Mutations in a minibinder against long-chain-fatty-acid--CoA ligase

The target was long-chain-fatty-acid--CoA ligase from Chromadorea, possibly a single domain of it.

Target sequence: MWLPNGALRIIDRKKHFFKLAQGDFVSPEQVENVYVQHPLVNQIFVDGLRTETYLVAIAVVSLQHIHQLLSQKQMNYTAEEDILGSAAVRNLVIEELRRFGTSKGLNSLEQIKNIALVTEEFTAENGLLTPTLKIRRHQMKRLYEKTIARLYTEGALC

Starting binder sequence: SNFLERLEEQNPELKELFLEMLDEEDEETRRKMMRFVEEHYPENIPKNKEELYELFDAFYRYLKQ

The two are predicted to dock like this:
Amino acid sequence: MWLPNGALRIIDRKKHFFKLAQGDFVSPEQVENVYVQHPLVNQIFVDGLRTETYLVAIAVVSLQHIHQLLSQKQMNYTAEEDILGSAAVRNLVIEELRRFGTSKGLNSLEQIKNIALVTEEFTAENGLLTPTLKIRRHQMKRLYEKTIARLYTEGALC
Amino acid sequence: SNFLERLEEQNPELKELFLEMLDEEDEETRRKMMRFVEEHYPENIPKNKEELYELFDAFYRYLKQ
């Protein structure tokens, strides 16, 4: 509507791709749509930077399934905040998601190499989803800016 | 629109960010946003990224009313 042609067509597009440092394009929505099928994941936001070679994510996780995974690995934790921040737990989740994503046909560039685990849901009410329940990517990046920076500063966990 | 023209004149990169954020919304919300900025911010053009985010925060509060 701003311009009678190009600007209008850009606004009508709903799919976004981002380009990693090595020049390959990744669809965050495609990756998110696969990982959200995993029982550990209630919701997931996948991000990539043009200066980086891999993806990171913010995942709203199922505590029940996290505890089941930890019990299976004989790892005991007493507080969920300690669990979700643990590099060991985050590594286990990444390994589970990598196996799952590979089984669903995701390629090596579509693998998540670091992750933050949270329990606060993305909602329309808290402004992270549109009324049609699509992720507001710029609001996610704004809210999780420091978290995303830390994930990249740490580097790939696996 | 007067808002988009002024935004581009001031900061073309900021206009592009505004449009990217708007593109994430459904069509009805995009129309409401354009009406909102023309009615409520005709002279207060965002000068930087933080002010643009504040504009969107104000719009989201307006939508909840």
């Amino acid at each position: 509507m701003w311009l009678p042609n190009g600007a209008l067509r850009i606004i009508d597009r709903k799919k976004h791709f981002f380009k990693l440092a090595q020049g390959d394009f990744v669809s965050p929505e495609q990756v998110e749509n696969v990982y959200v099928q995993h029982p550990l994941v209630n919701q997931i936001f996948v991000d990539g930077l043009r200066t980086e070679t891999y993806l990171v994510a913010i995942a709203v996780v199922s505590l029940q399934h996290i505890h089941q995974l930890l019990s299976q690995k004989q790892m005991n934790y007493t507080a969920e905040e300690d669990i979700l921040g643990s590099a060991a737990v985050r590594n286990l989740v990444i390994e589970e998601l990598r196996r799952f994503g590979t089984s669903k046909g995701l390629n090596s560039l579509e693998q998540i190499k670091n992750i933050a685990l949270v329990t606060e849901e993305f909602t329309a009410e808290n402004g992270l989803l549109t009324p049609t329940l699509k992720i507001r990517r710029h609001q996610m990046k704004r809210l999780y800016e420091k978290t995303i920076a830390r994930l990249y500063t740490e580097g790939a966990l696996c | 629109s007067n808002f988009l023209e002024r935004l581009e004149e001031q900061n073309p990169e900021l206009k592009e960010l505004f449009l990217e954020m708007l593109d994430e919304e459904d069509e009805e919300t995009r129309r409401k946003m354009m009406r909102f900025v023309e009615e409520h911010y005709p002279e207060n053009i965002p000068k930087n990224k933080e002010e643009l985010y504040e504009l969107f925060d104000a719009f989201y509060r307006y939508l909840k009313q």

No experiment stands behind these structures or binding outcomes; all are computed predictions.

(1) The Met21Gln design had far lower predicted affinity than the starting binder, which remained the current lead. Met21, in the binder's second helix, had rested against target His138, and with glutamine no reliable binding orientation emerged. The side chains are similar in length, suggesting that the hydrophobic character of methionine mattered.

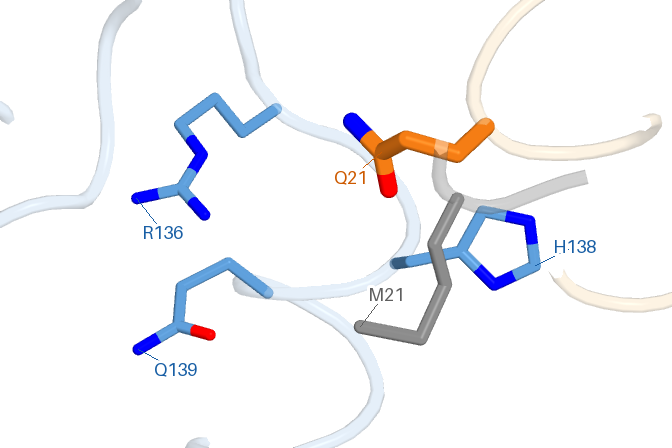
Met21Gln, with the old side chain in gray, the new one in orange, and target Arg136, His138 and Gln139 in blue. The close-ups each come from a single predicted structure, whose polar contacts are dashed; some don't hold up in repeat predictions, and the text doesn't count them.

(2) With Leu19Phe/Glu50Leu/Tyr53His/Tyr60Trp in place, the binder was predicted to underperform the current lead. It shifted, and its residue 19 left target Trp2 for Gly6, Arg9 and Ile10. In the fourth helix, Leu50 lost a marginal contact with target Arg142, while His53 and Trp60 kept their predecessors' partners. Salt bridges formed to target Arg9, but binder Leu17 and Lys64 released target His138 and Glu125, respectively. No single mutation could be blamed.

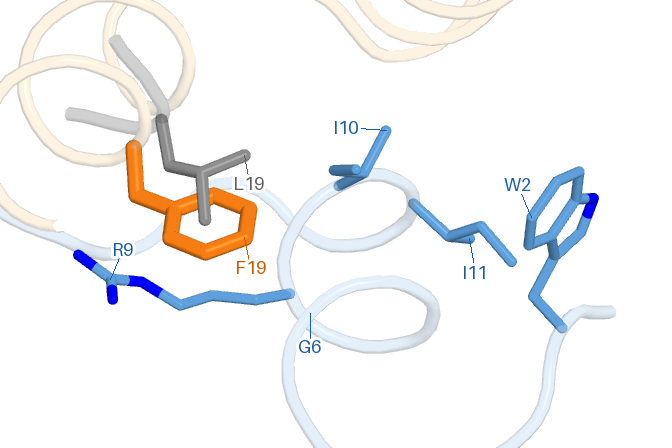
Leu19Phe with target Trp2, Gly6, Arg9, Ile10 and Ile11.

(3) Introducing Arg30Phe brought a steep decline in predicted binding. Arg30, in the binder's third helix, had lain against target Ile11. An aromatic ring might seem a natural partner for isoleucine, yet this design could not be placed on the target with confidence.

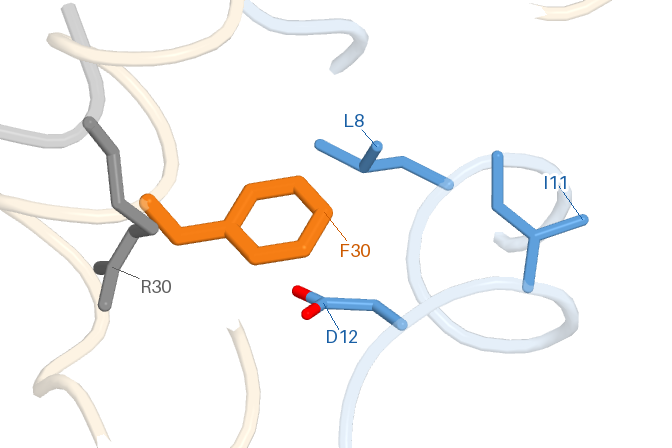
Arg30Phe with target Leu8, Ile11 and Asp12.

(4) Tyr53Phe was assessed as probably a worse binder in the prediction. Without its hydroxyl, this fourth-helix ring touched target His138 and Gln139 as well as Arg142, and the binder moved. Binder Asp57 switched its salt bridge from target Arg142 to Arg136, while binder Glu25 lost its bridge to that arginine and Asp26 left target Thr132. The wider packing apparently did not repay the rearrangement.

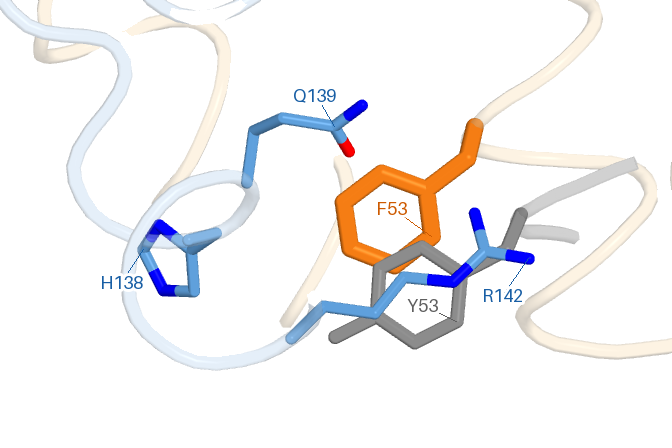
Tyr53Phe with target His138, Gln139 and Arg142.

(5) The Arg30Gln design had much lower computed affinity than the current lead. Where arginine had met target Ile11, glutamine gave no dependable complex. Both an aromatic and a neutral polar replacement had now fared badly in this background, a sensitivity that the modest original contact did not readily explain.

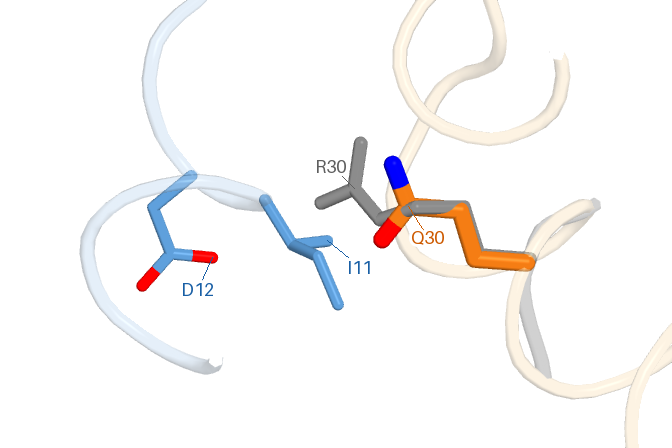
Arg30Gln, laid onto the earlier design's pose, with target Ile11 and Asp12.

(6) With Lys64Gln in place, the binder was predicted to fall far short of the current lead. Lys64, near the end of its fourth helix, had hydrogen-bonded to the backbone of target Glu125; the mutant's placement was uncertain. Glutamine can also donate hydrogen bonds, so lysine's reach or positive charge may have been what counted.

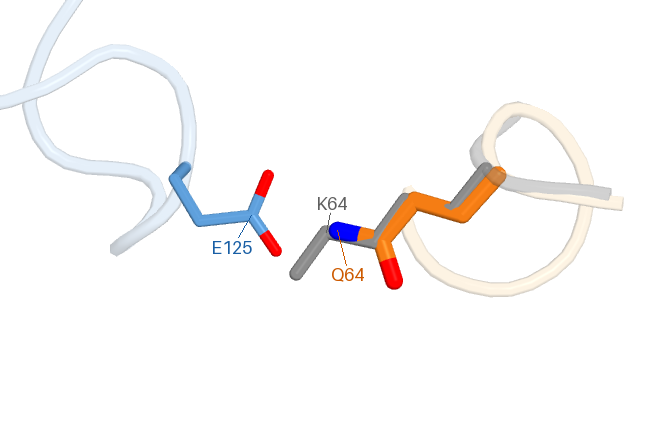
Lys64Gln, laid onto the earlier design's pose, with target Glu125.

(7) Introducing Glu24Tyr caused a large drop in modelled binding. Glu24, in the binder's second helix, had nestled against target Arg136, Arg137 and His138, hydrogen-bonding to the backbone of the latter two and to the histidine side chain. Tyrosine left no credible bound arrangement, plausibly because its bulky ring could not reproduce the bonding of a carboxylate.

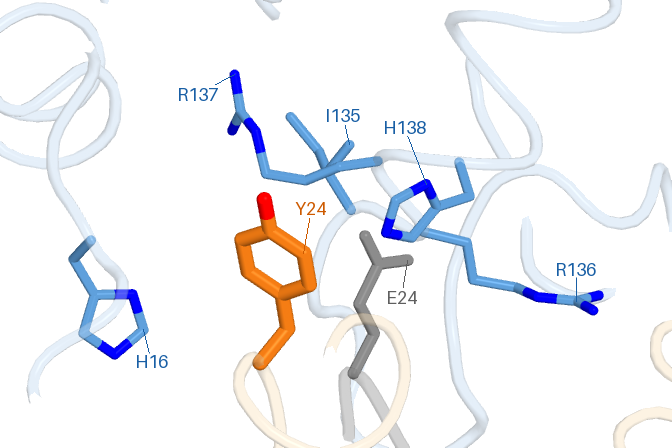
Glu24Tyr with target His16, Ile135, Arg136, Arg137 and His138.

(8) The prediction marked Glu24Gln as probably a far worse binder. Glutamine preserved the shape that had fitted against target Arg136, Arg137 and His138, yet it too yielded no trustworthy complex. Together with the tyrosine result, this pointed to the charged carboxylate itself, a strong acceptor for backbone NH groups that suits arginine-rich surroundings.

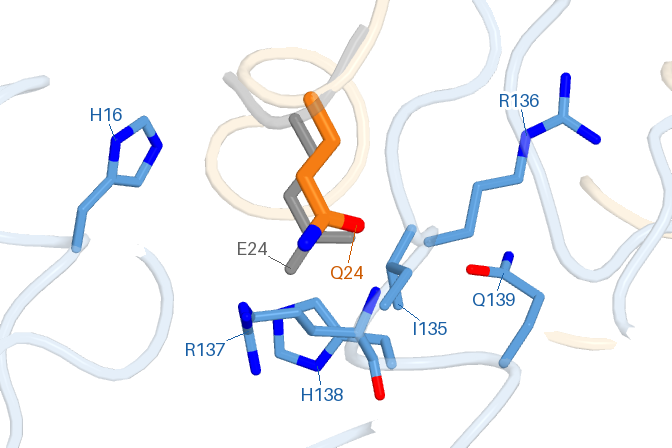
Glu24Gln with target His16, Ile135, Arg136, Arg137, His138 and Gln139.

(9) The Leu22Arg/Glu25Ile/Tyr53Arg/Phe56Val design had far lower predicted affinity than the current lead. The original residues had, respectively, touched target Trp2, formed a salt bridge with Arg136, leaned on Arg142 and grazed Gln139. The mutant found no convincing position. Removing an acid and adding arginines may have been unfavorable opposite a basic surface, though the effects were not separated.

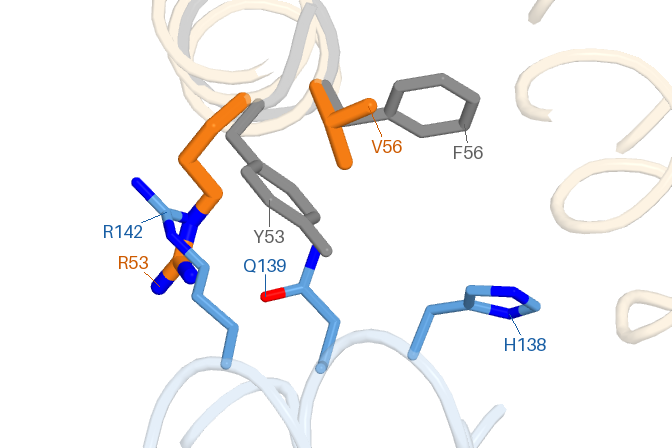
Tyr53Arg/Phe56Val, laid onto the earlier design's pose, with target His138, Gln139 and Arg142.

(10) With Leu22Met in place, the binder roughly matched the current lead in predicted binding, and the mutation was not kept. This second-helix residue gave up target Trp2 for a glancing contact with Ile10, while binder Asp23 reached target Lys14. The leucine's contact with tryptophan therefore seemed replaceable.

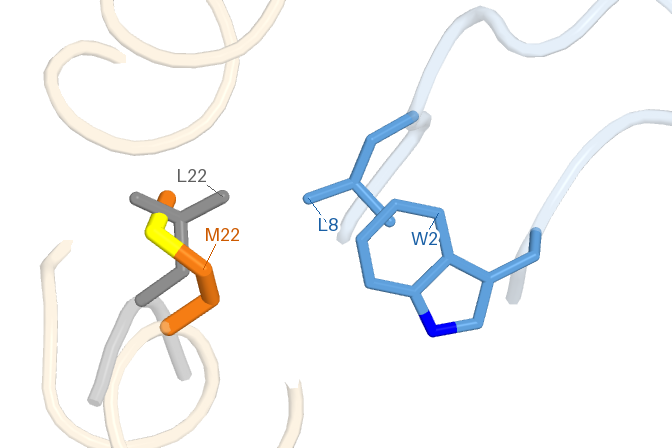
Leu22Met with target Trp2 and Leu8.

(11) Introducing Tyr60Phe improved predicted binding, and this design became the current lead. In the binder's fourth helix, tyrosine had lain against target Arg136 and Gln139; phenylalanine retained the Arg136 contact, and binder Tyr53 gained a hydrogen bond to the backbone of target His138. A plain ring can pack well against arginine, and losing the hydroxyl may have let the helix settle more favorably.

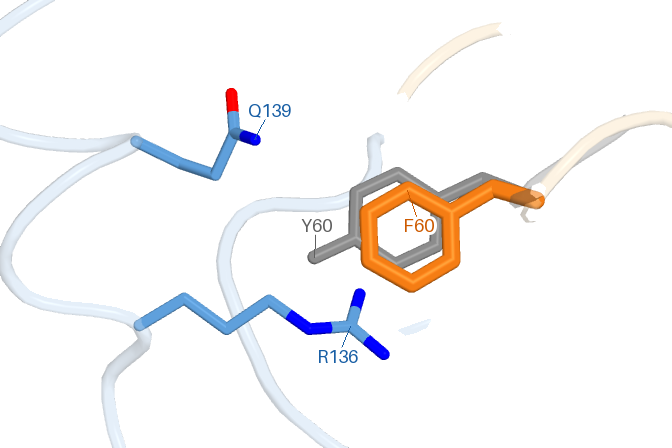
Tyr60Phe with target Arg136 and Gln139.

(12) Asn2Ser/Arg30Gln/Arg31Lys/Arg61Lys was computed to be probably a better binder and became the current lead. None of these positions held a persistent target contact before or after, beyond Ser2 brushing target Asn5. The binder shifted, but the contacts did not explain the gain or single out a mutation. Arg30Gln, damaging alone in the starting binder, was tolerated here, perhaps because Arg30 had already left target Ile11.

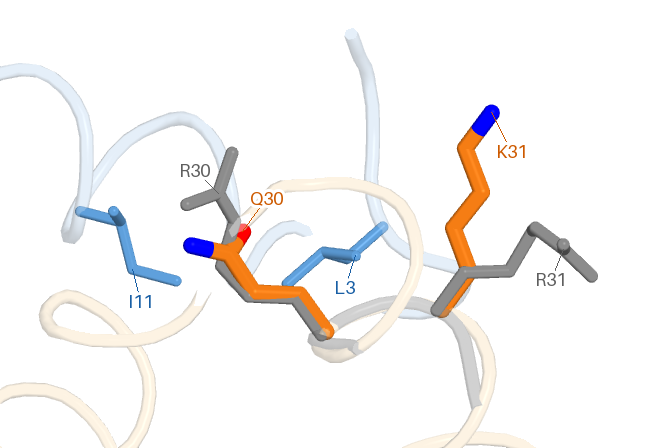
Arg30Gln/Arg31Lys, with the old binder laid onto the new pose, beside target Leu3 and Ile11.

(13) The Asp23Ala design had predicted affinity similar to that of the current lead and was not retained. In the binder's second helix, aspartate had only skimmed target Lys14 and His16, whereas alanine sat against Ile11. As the binder moved, its Met34 met target Leu8 and its Tyr53 met target Gln139, without evident benefit.

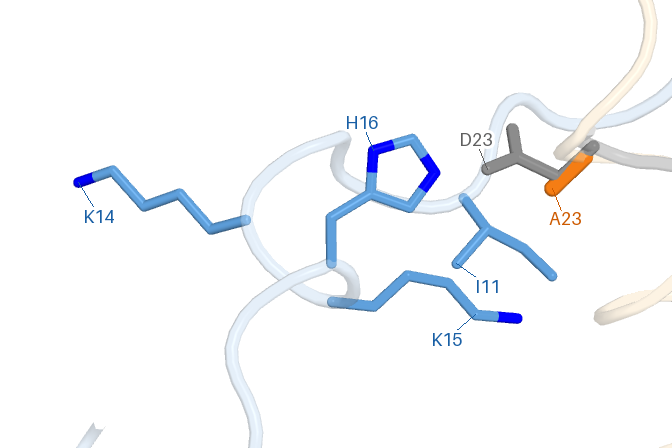
Asp23Ala with target Ile11, Lys14, Lys15 and His16.

(14) With Lys31Val in place, the binder was expected to underperform the current lead. This third-helix lysine had no lasting target contact, and valine only grazed target Leu3. Elsewhere, binder Glu50 lost a salt bridge with target Arg142. The cost may thus have been indirect, possibly reflecting how poorly a branched valine suits a helix.

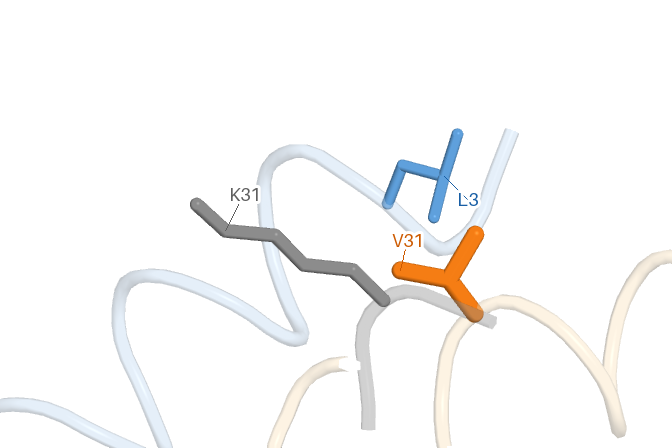
Lys31Val with target Leu3.

(15) Introducing Met21Phe produced a sharp decline in predicted binding. Phenylalanine still lay against target His138, as methionine had, so contact alone did not explain the result. Given the earlier glutamine design, the position appeared to need a side chain that was both hydrophobic and slender or flexible.

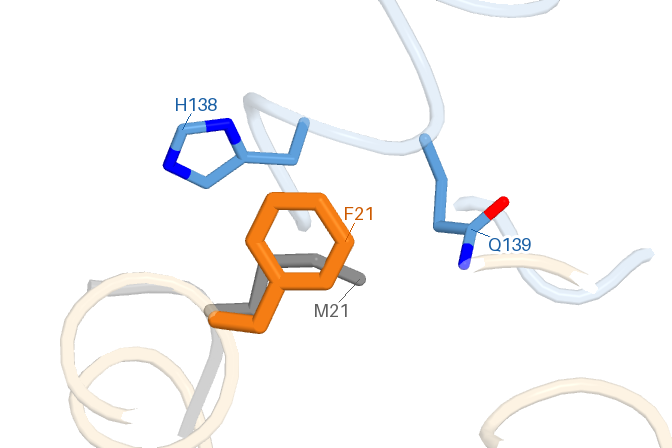
Met21Phe with target His138 and Gln139.

(16) The prediction rated Glu24Lys/Glu25Gln/Gln30Asp/Tyr53Glu as probably a much worse binder. No reliable complex emerged. The mutations removed the carboxylate that bonded to target Arg137 and His138, the acid paired with Arg136, and the ring that lay on His138 and Arg142; binder Gln30 had lacked a regular partner. Charge reversal at the sensitive position 24 was a likely contributor, but was not tested alone.

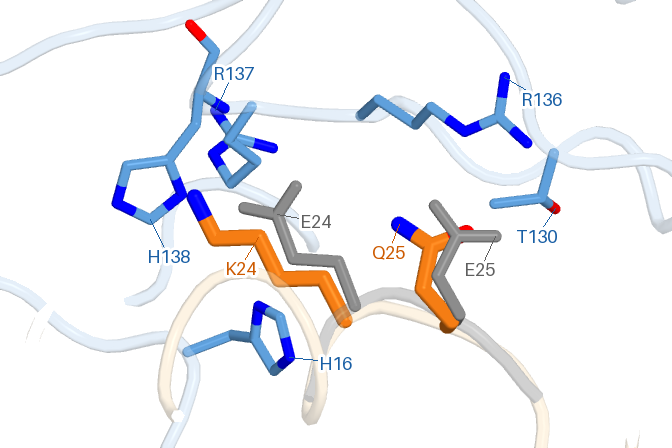
Glu24Lys/Glu25Gln, laid onto the earlier design's pose, with target His16, Thr130, Arg136, Arg137 and His138.

(17) The Asp23Leu design had about the same computed affinity as the current lead and was set aside. The binder shifted, and leucine exchanged aspartate's faint contacts with target Lys14 and His16 for packing against Ile10 and Arg13. As with alanine, added contact in this region brought no apparent advantage.

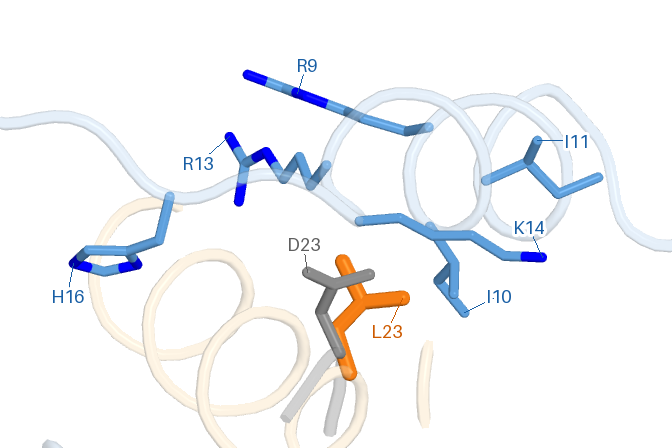
Asp23Leu with target Arg9, Ile10, Ile11, Arg13, Lys14 and His16.

(18) With Thr29Asp in place, the binder was predicted to outperform the current lead and replaced it. Thr29, in the binder's third helix, had no stable target contact, and aspartate merely brushed target Pro131. The binder repositioned, however, and its loop residue Asp26 gained hydrogen bonds to target Thr130 and the backbone of Thr132, plus a salt bridge with Lys134. The benefit seemed to come through this better-seated neighbor.

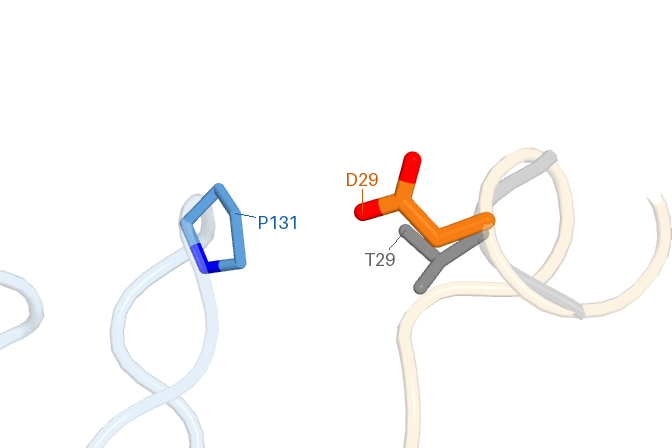
Thr29Asp, with the old binder laid onto the new pose, beside target Pro131.

The best design overall carried Asn2Ser/Thr29Asp/Arg30Gln/Arg31Lys/Tyr60Phe/Arg61Lys. It was predicted to bind far better than the starting binder, and its interface was modelled with confidence.

Final binder sequence: SSFLERLEEQNPELKELFLEMLDEEDEEDQKKMMRFVEEHYPENIPKNKEELYELFDAFFKYLKQ

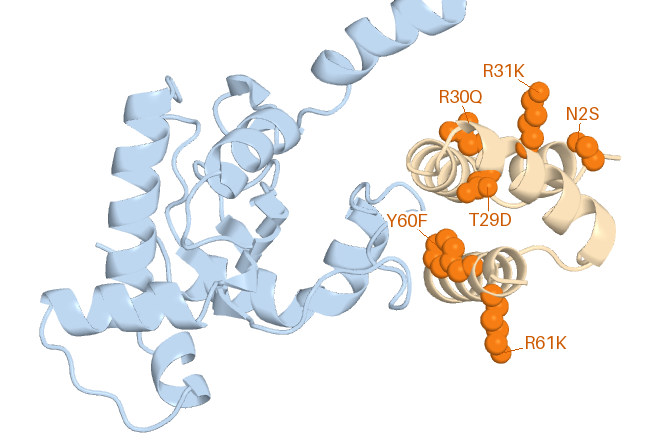
The final complex, with the target in pale blue, the binder in pale orange, and side chains that differ from the start as orange spheres.

The predictions favored a binder that presented acids to the target's basic stretch from Lys134 to Arg142. Foremost was binder Glu24, hydrogen-bonded to target Arg137 and His138, where even glutamine was no substitute. Binder Glu25, Asp26 and Asp57 paired with target Arg136, Lys134 and Arg142, respectively, and aspartate at binder position 29 appeared to help seat the acidic loop. Binder Lys64 supplied the opposite charge to target Glu125.

Around these charges, the predictions favored particular packing shapes. Target His138 was met by a flexible, hydrophobic methionine at binder position 21, supported by binder Leu17 and Glu20. Tyrosine was preferred at binder position 53, where it hydrogen-bonded to the target backbone and lay on Arg142, but phenylalanine was preferred at position 60, against target Arg136 and Gln139.

The changes to avoid, on these predictions, were removing the carboxylate at binder position 24, placing an amide or a ring at 21, exchanging Lys64 for glutamine and putting valine at 31. Position 30 depended on the rest of the sequence, and extra packing from position 23 onto the target's N-terminal segment offered no predicted gain.